The target is the molybdopterin synthase sulfur carrier subunit from the Terrabacteria group.

Target sequence: MGLVRLYATLRPCADGEGAVEVPMSPGDKIAEVIRELVRRKPGLEGHILDDEGGLLPYVNVFLSGRDIRYLDGLQTPVDGESDISIFPPVAGG

Starting minibinder sequence: NSKNYVSEKEAKRIYREMMKLARRLFAETKDYQEAMRRFRKRMKKLDLDERLSDDQFLKVFYGAKKIAERKEKEYKAAQ

Predicted starting complex, target first:
């Protein structure tokens, strides 16, 4: 089990939870973990991934403190003790 | 609970101090990932997700992200 942390306006989409346990195995991709997260918290549908399975613009995902945008994005592999943090977009910029 | 946010004055002070920290962390690490890792660790230590409103929290997070991204781009261009 790994931990996915949800910040700001994502928490209401996950029943108010700021941290959700999601099963993970070494080699699983971030995309797979996020799909399982949304399966467990359906209120997150449409708030992280687009309809084609890509990351929504300005959603930020960190894997064990590292920004996946500068790794392999949604194809970044997790390890068995991964800590994932997801930040929603902010208006303007 | 999370509805007892700091005052508007304190939030502005926190923002200013966190932007100073973001600049210092990049100066020390010269690396976007490490600067952001340390910055987020400090946000957790200061319990900012409970002390700031959602908008104030995201402003701090994205402010630091913009600083680190700009500084790394400038650093790499100068190499």
């Amino acid at each position: 089990m790994g931990l996915v942390r949800l910040y700001a306006t994502l928490r209401p989409c996950a029943d108010g939870e700021g941290a959700v346990e999601v099963p993970m195995s070494p080699g699983d991709k971030i995309a797979e973990v996020i799909r399982e997260l949304v399966r467990r918290k359906p209120g997150l549908e449409g708030h992280i991934l687009d309809d084609e399975g890509g990351l929504l613009p300005y959603v930020n995902v960190f894997l064990s403190g590292r920004d996946i945008r500068y790794l392999d994005g949604l194809q970044t592999p997790v390890d068995g003790e991964s800590d994932i943090s997801i930040f929603p977009p902010v208006a303007g910029g | 609970n999370s509805k007892n946010y700091v005052s508007e004055k304190e939030a502005k002070r926190i923002y200013r101090e966190m932007m100073k920290l973001a600049r210092r962390l990049f100066a020390e690490t010269k690396d976007y990932q490490e600067a952001m890792r340390r910055f987020r660790k400090r946000m957790k230590k200061l319990d900012l997700d409970e002390r700031l409103s959602d908008d104030q929290f995201l402003k701090v997070f994205y402010g630091a992200k913009k600083i680190a991204e700009r500084k790394e781009k400038e650093y790499k261009a100068a190499q």

All structures and binding outcomes described here are computed predictions, not measurements.

With the starting binder as the parent, what does F57L+K66T do? Both positions are on helix 3, where F57 rests against the target's Y7 and F87 and K66 has no lasting contact.

Result: The design scores below the parent. T66 reaches the target's V90, but L57 holds neither aromatic partner, and binder R40 loses target F87. Leucine is probably too small to replace the ring, although the two mutations are not tested separately.

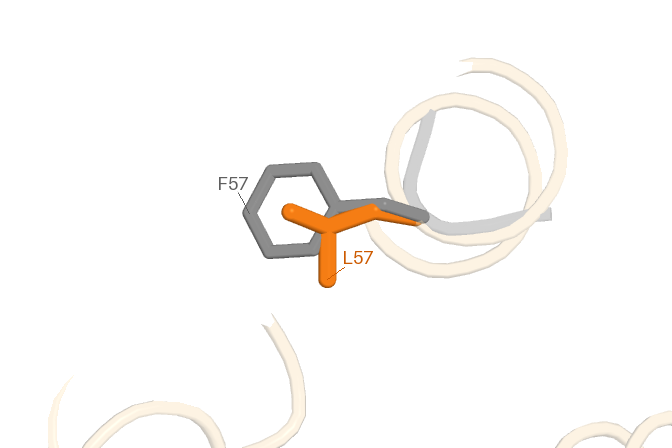
F57L, with the old binder laid onto the new pose, the old side chain gray and the new one orange; target residues, blue elsewhere, are too distant to be drawn. These views use one predicted model apiece and draw its polar contacts as dashes; the discussion ignores those that don't recur across predictions.

On helix 2, binder R40 lies against the target's F62 and F87 and hydrogen-bonds to its S85. How does R40F fare?

Result: The predicted effect is negative. F40 touches the target's Y7, S85 and F87 but leaves its F62, and several contacts shift elsewhere. A rigid ring may fit this space less well than a flexible chain.

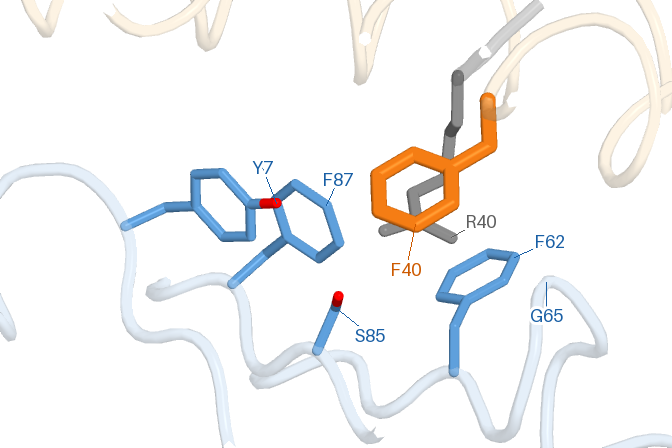
R40F among target residues Y7, F62, S85 and F87.

Binder K44, also on helix 2, sits near the like charge of the target's R5. What follows from K44A?

Result: The mutation is predicted to be neutral, and the parent stays. A44 has no steady partner, so simply removing the positive charge seems to achieve little.

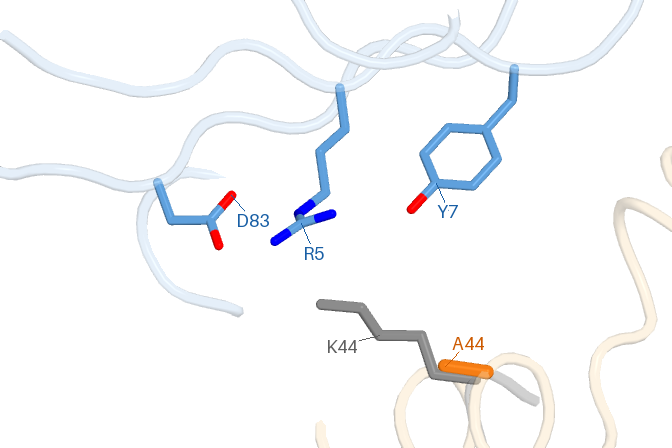
K44A with target residues R5, Y7 and D83.

What about D54H+K65F+E69Q, along helix 3? D54 touches the target's A8 and forms a salt bridge with its R11, while K65 and E69 hydrogen-bond to the target's N60 and Y70, respectively.

Result: The design scores far below the parent, and its placement on the target is uncertain. Losing several polar links together is a plausible cause, but no single mutation can be blamed.

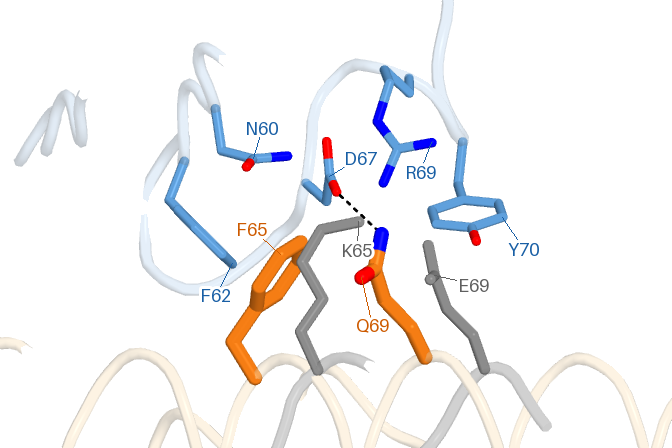
K65F+E69Q with target residues N60, D67, R69 and Y70.

Binder F61, on helix 3, nestles among the target's N60, F62 and F87. What happens with F61G?

Result: The predicted effect is strongly negative, and no reliable binding arrangement emerges. Glycine removes the whole side chain, which probably leaves a gap in the interface and may also loosen the helix.

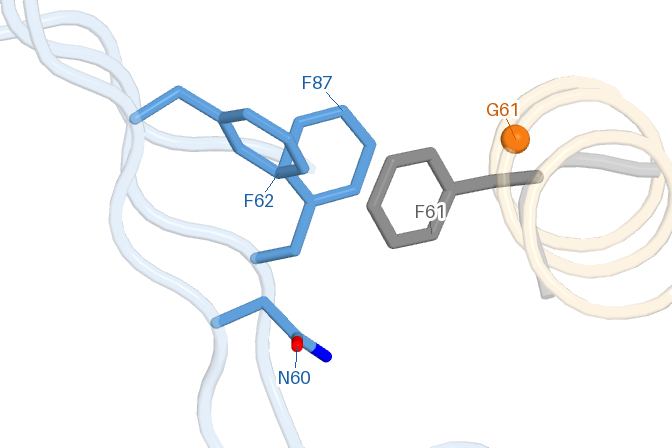
F61G facing target residues N60, F62 and F87.

How does K44E+D49P+A68L compare? K44 is near the target's R5, the loop residue D49 touches the target's Y7, and A68 on helix 3 has no steady target partner.

Result: It outperforms the parent in silico and becomes the new parent. E44 hydrogen-bonds to target Y7, P49 keeps the loop against that ring, and L68 stays out of contact. The new bond may help, as may a stiffer loop, but the credit belongs to the set.

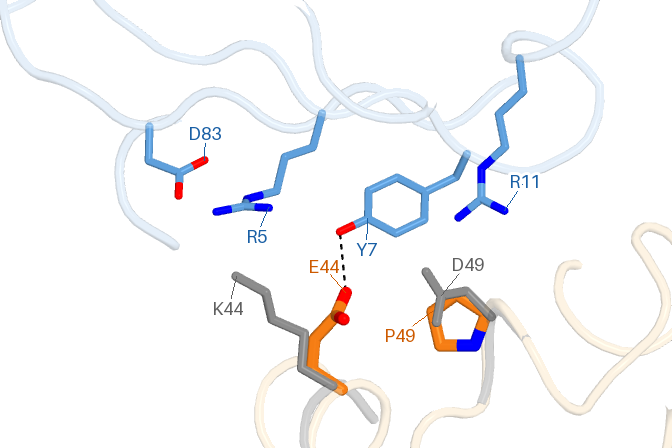
K44E+D49P with target residues R5, Y7, R11 and D83.

What should we expect from R40L+F61V+Y62E? Binder R40 and F61 both meet the target's F62 and F87. Binder Y62, on helix 3, lies along the target's P88, P89 and V90, hydrogen-bonding to its N60 and to the backbone of its Y58 and P88.

Result: The combination is predicted to be highly deleterious, with no dependable model of the complex. Stripping away two central rings and putting a charge beside nonpolar residues probably costs too much packing.

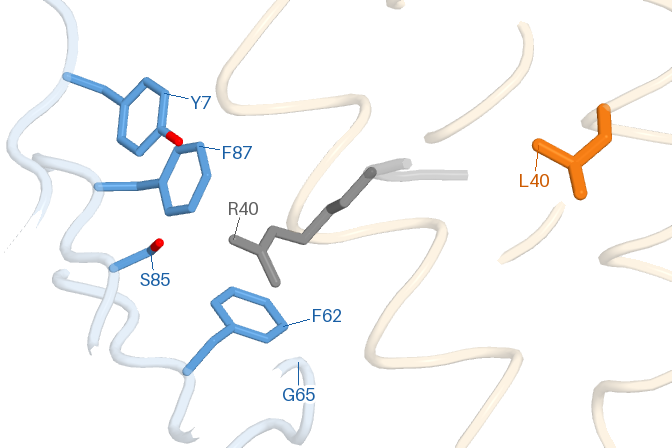
R40L, laid onto the parent's pose, with target residues Y7, F62, S85 and F87.

And R40M by itself? Here again the binder's arginine lies against the target's F62 and F87 and bonds to its S85.

Result: The predicted effect is positive, and R40M is carried forward. M40 keeps both aromatic partners without the hydrogen bond. Binder E44 now also leans on target Y7, while binder E69 loses its bond to target Y70. A flexible, uncharged chain appears to suit this hydrophobic patch better than arginine does.

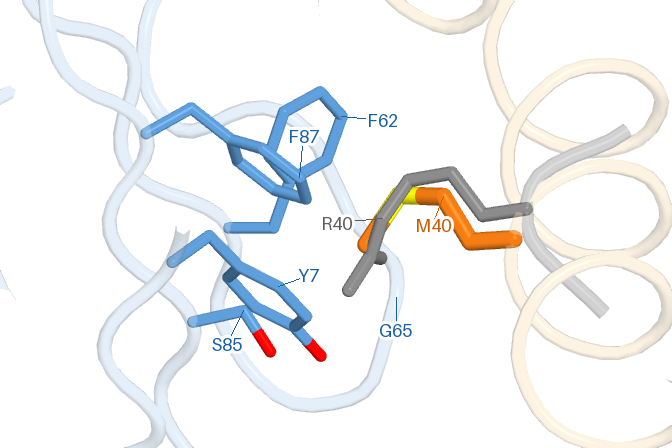
R40M beside target residues Y7, F62, S85 and F87.

What does E50D+K65R do, with both charges preserved? The binder's loop residue E50 forms a salt bridge with target R11, and K65 bonds to the target's N60 near its positive R69.

Result: The design scores about level with the parent and is not kept. D50 retains the salt bridge and R65 the hydrogen bond. Binder Y32 gains a bond to target R69 while binder Y62 loses one to target N60, perhaps an even exchange.

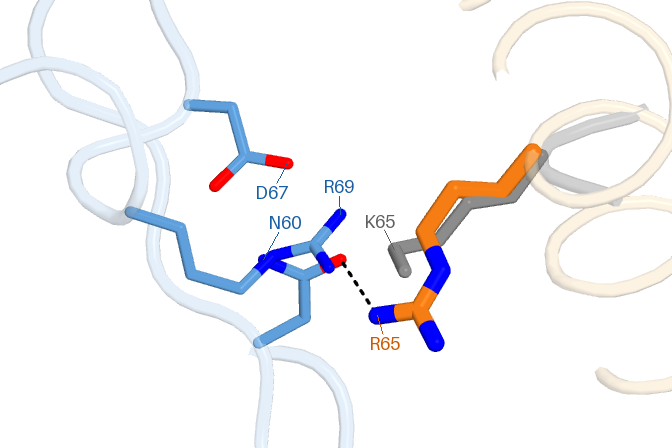
K65R with target residues N60, D67 and R69.

Binder K9, on helix 1, makes no lasting contact with the target. What comes of reversing its charge with K9E?

Result: The predicted effect is neutral, leaving the parent in place. E9 finds no partner either, so the charge here probably matters little.

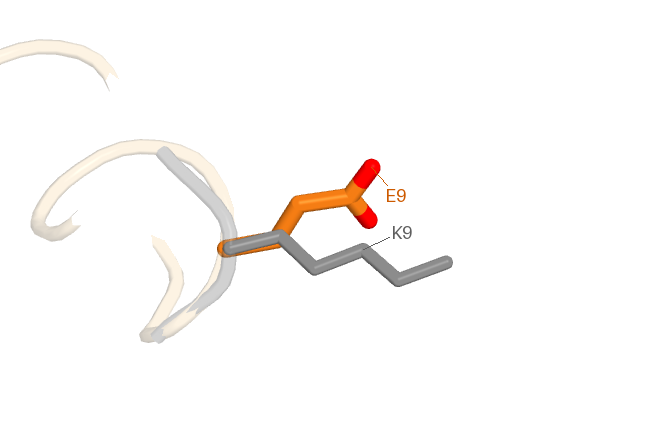
K9E, with no target residue near enough to be drawn.

Where does M40I+S53K land? M40 sits against the target's F62 and F87, while S53 occupies a loop without steady target contact.

Result: It scores above the parent and replaces it. I40 touches the same rings, and K53 has no regular partner, so the contacts do not explain the gain. Isoleucine may fit more snugly, but an indirect contribution from K53 cannot be excluded.

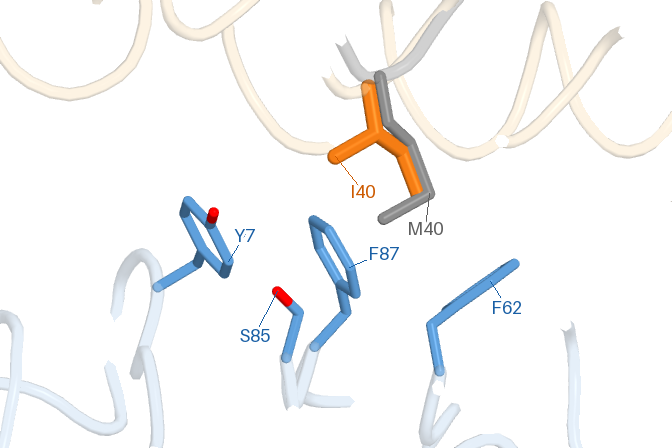
M40I among target residues Y7, F62, S85 and F87.

What is the effect of Y32F+L58K? Y32, on helix 2, touches the target's D67 and Y70 and hydrogen-bonds to that aspartate. L58, on helix 3, rests against the target's A8 and P88.

Result: The design underperforms by a wide margin in silico. F32 keeps only target Y70. K58 adds contacts with the target's T9 and V90 and bonds to its T9 and the backbone of its P89. Those bonds may not repay the cost of partly burying a charge, though the lost tyrosine hydroxyl could also matter.

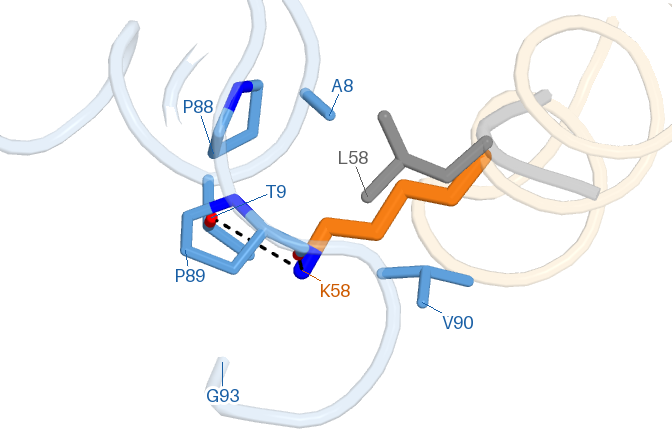
L58K with target residues A8, T9, P88, P89 and V90.

How about E44D+F57Y+Y62W, each a swap within a chemical family? E44 bonds to target Y7, and F57 touches the target's Y7 and F87. Y62 bonds to the target's N60 and the backbone of its Y58 and P88.

Result: The set is predicted to be deleterious. D44 and Y57 keep their partners, whereas W62 touches the target's Y58, N60 and V90 without tyrosine's hydrogen bonds. Binder K65 gains a salt bridge to target D67, and binder M43 loses target F87. The missing hydrogen bonds are a likely cause, though Y62W is not tested alone.

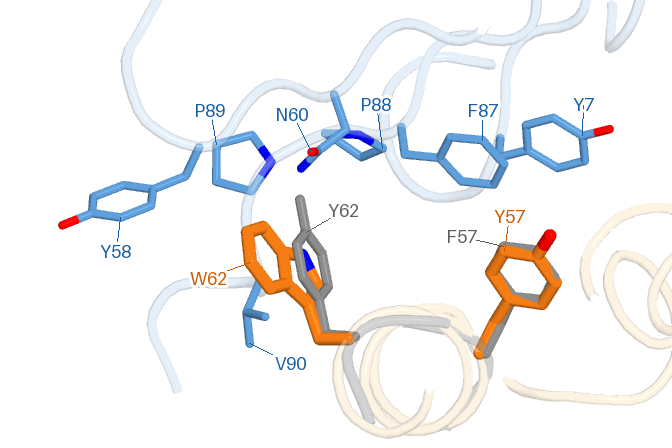
F57Y+Y62W with target residues Y7, Y58, N60, F87, P88 and V90.

What does F61V do on its own, replacing the ring that meets the target's N60, F62 and F87?

Result: It scores below the parent. V61 reaches only target F87, and new contacts from binder M43 and Y62 do not make up the difference. Together with F61G, this suggests that the site needs a large side chain to fill it.

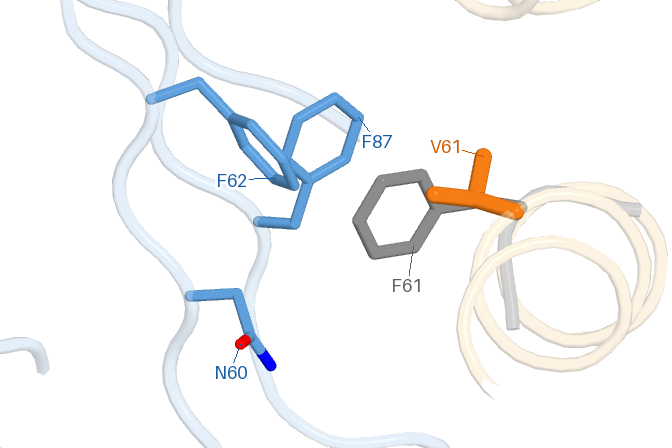
F61V facing target residues N60, F62 and F87.

What happens with M36T+D54F+F57W? M36, on helix 2, touches target F62. In this parent D54 lies against the target's A8 and T9, and F57 against its Y7 and F87.

Result: The design scores far below the parent and cannot be placed on the target with confidence. Bulkier rings may crowd the interface while threonine withdraws hydrophobic contact, but their shares are unknown.

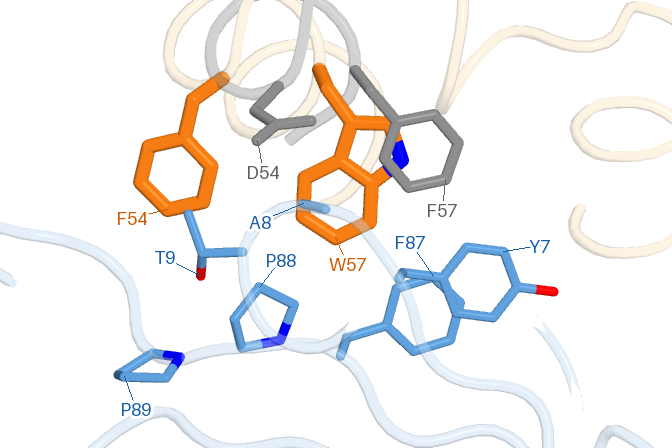
D54F+F57W with target residues Y7, A8, T9 and F87.

How does Y32R+P49E+L58F fare? Y32 engages the target's D67 and Y70, P49 its Y7, and L58 its A8 and P88.

Result: The predicted effect is large and negative. The modelled complex is too uncertain to read new contacts from. Changing charge or shape at three separate points may disturb the fit along the whole interface.

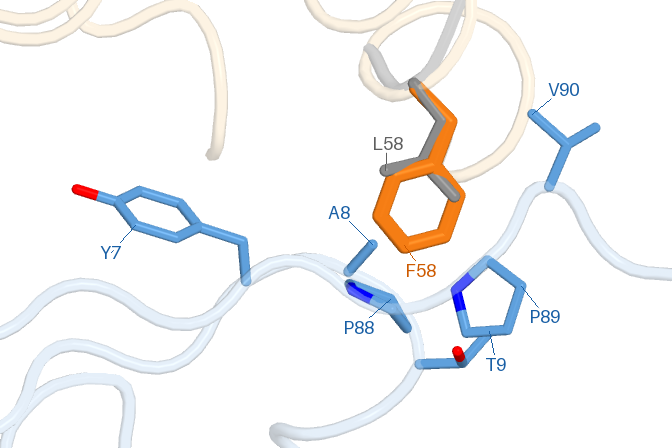
L58F, laid onto the parent's pose, with target residues A8, T9, P88 and V90.

And L58H alone, where the binder's leucine meets the target's A8 and P88?

Result: The mutation is predicted to be strongly deleterious. H58 touches the same residues, so the contacts alone give no explanation. A polar ring probably suits this nonpolar spot poorly, and the designs carrying lysine or phenylalanine here are consistent with a preference for leucine's shape and chemistry.

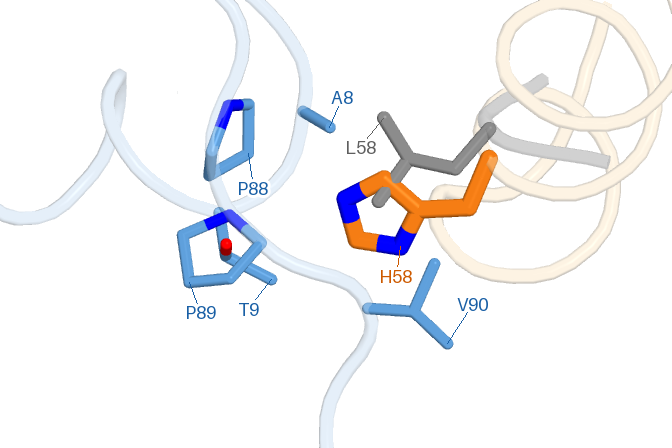
L58H beside target residues A8, T9, P88, P89 and V90.

Binder R37, on helix 2, lies against the target's G65. What does R37K bring?

Result: The design performs about like the parent in silico and is not adopted. K37 keeps the contact, suggesting that either long, positive side chain can serve.

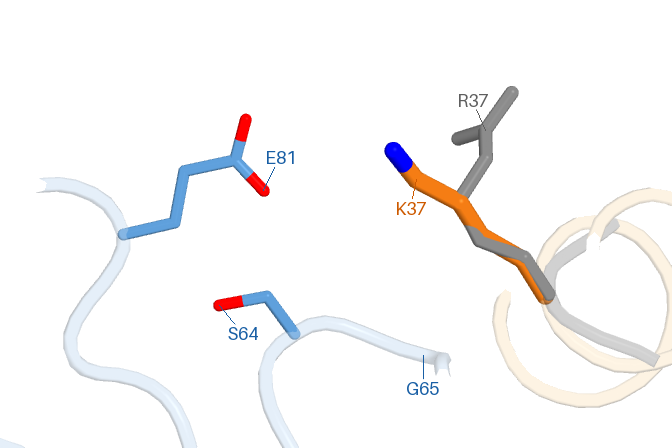
R37K with target residues S64, G65 and E81.

The best design overall is the parent formed by M40I+S53K. It carries R40I+K44E+D49P+S53K+A68L relative to the starting binder, scores far above it, and has a confidently predicted interface.

Final sequence: NSKNYVSEKEAKRIYREMMKLARRLFAETKDYQEAMRRFIKRMEKLDLPERLKDDQFLKVFYGAKKILERKEKEYKAAQ

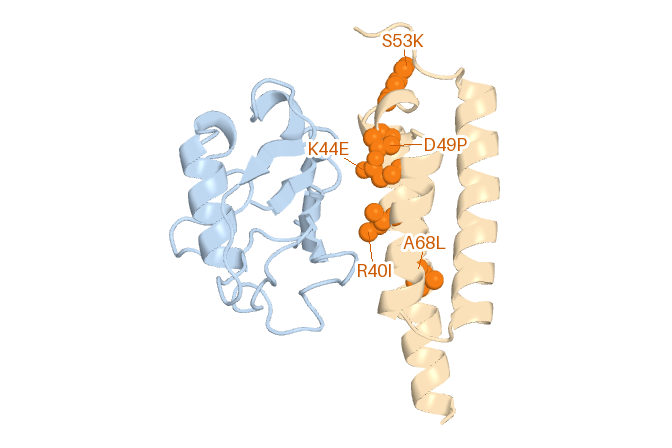
The whole final complex, with the target pale blue, the binder pale orange and the side chains that differ from the start as orange spheres.

What, then, does this target want from a binder? The predictions favor a well-fitted hydrophobic cover over its aromatic Y7, F62 and F87, supplied by the binder's M36, I40, M43, F57 and F61. Single mutations give the clearest support to phenylalanine at binder position 61, to leucine at 58 against the target's A8 and P88, and to a medium-sized, nonaromatic hydrophobic chain at 40. There, methionine helps alone, and isoleucine does better still in company with S53K.

Around that core, the favored designs keep polar partners. Binder Y62 bonds to the target's backbone and N60, binder Y32 to target D67, and binder K65 to target N60, while binder E50 pairs with target R11. The binder's E44 and P49 meet target Y7, although their predicted benefit is seen only together with A68L. Binder position 9 tolerates a charge reversal, and positions 37, 50 and 65 tolerate swaps that keep the charge.

The predictions disfavor shrinking binder F61, placing phenylalanine at 40, or placing histidine at 58. With less certainty, because the mutations come in groups, they also disfavor lysine or phenylalanine at 58, resizing F57, putting a ring at 54, and giving up the tyrosines at 32 and 62. Extra contacts do not ensure better predicted binding: each side chain's size and polarity should suit the surface it covers.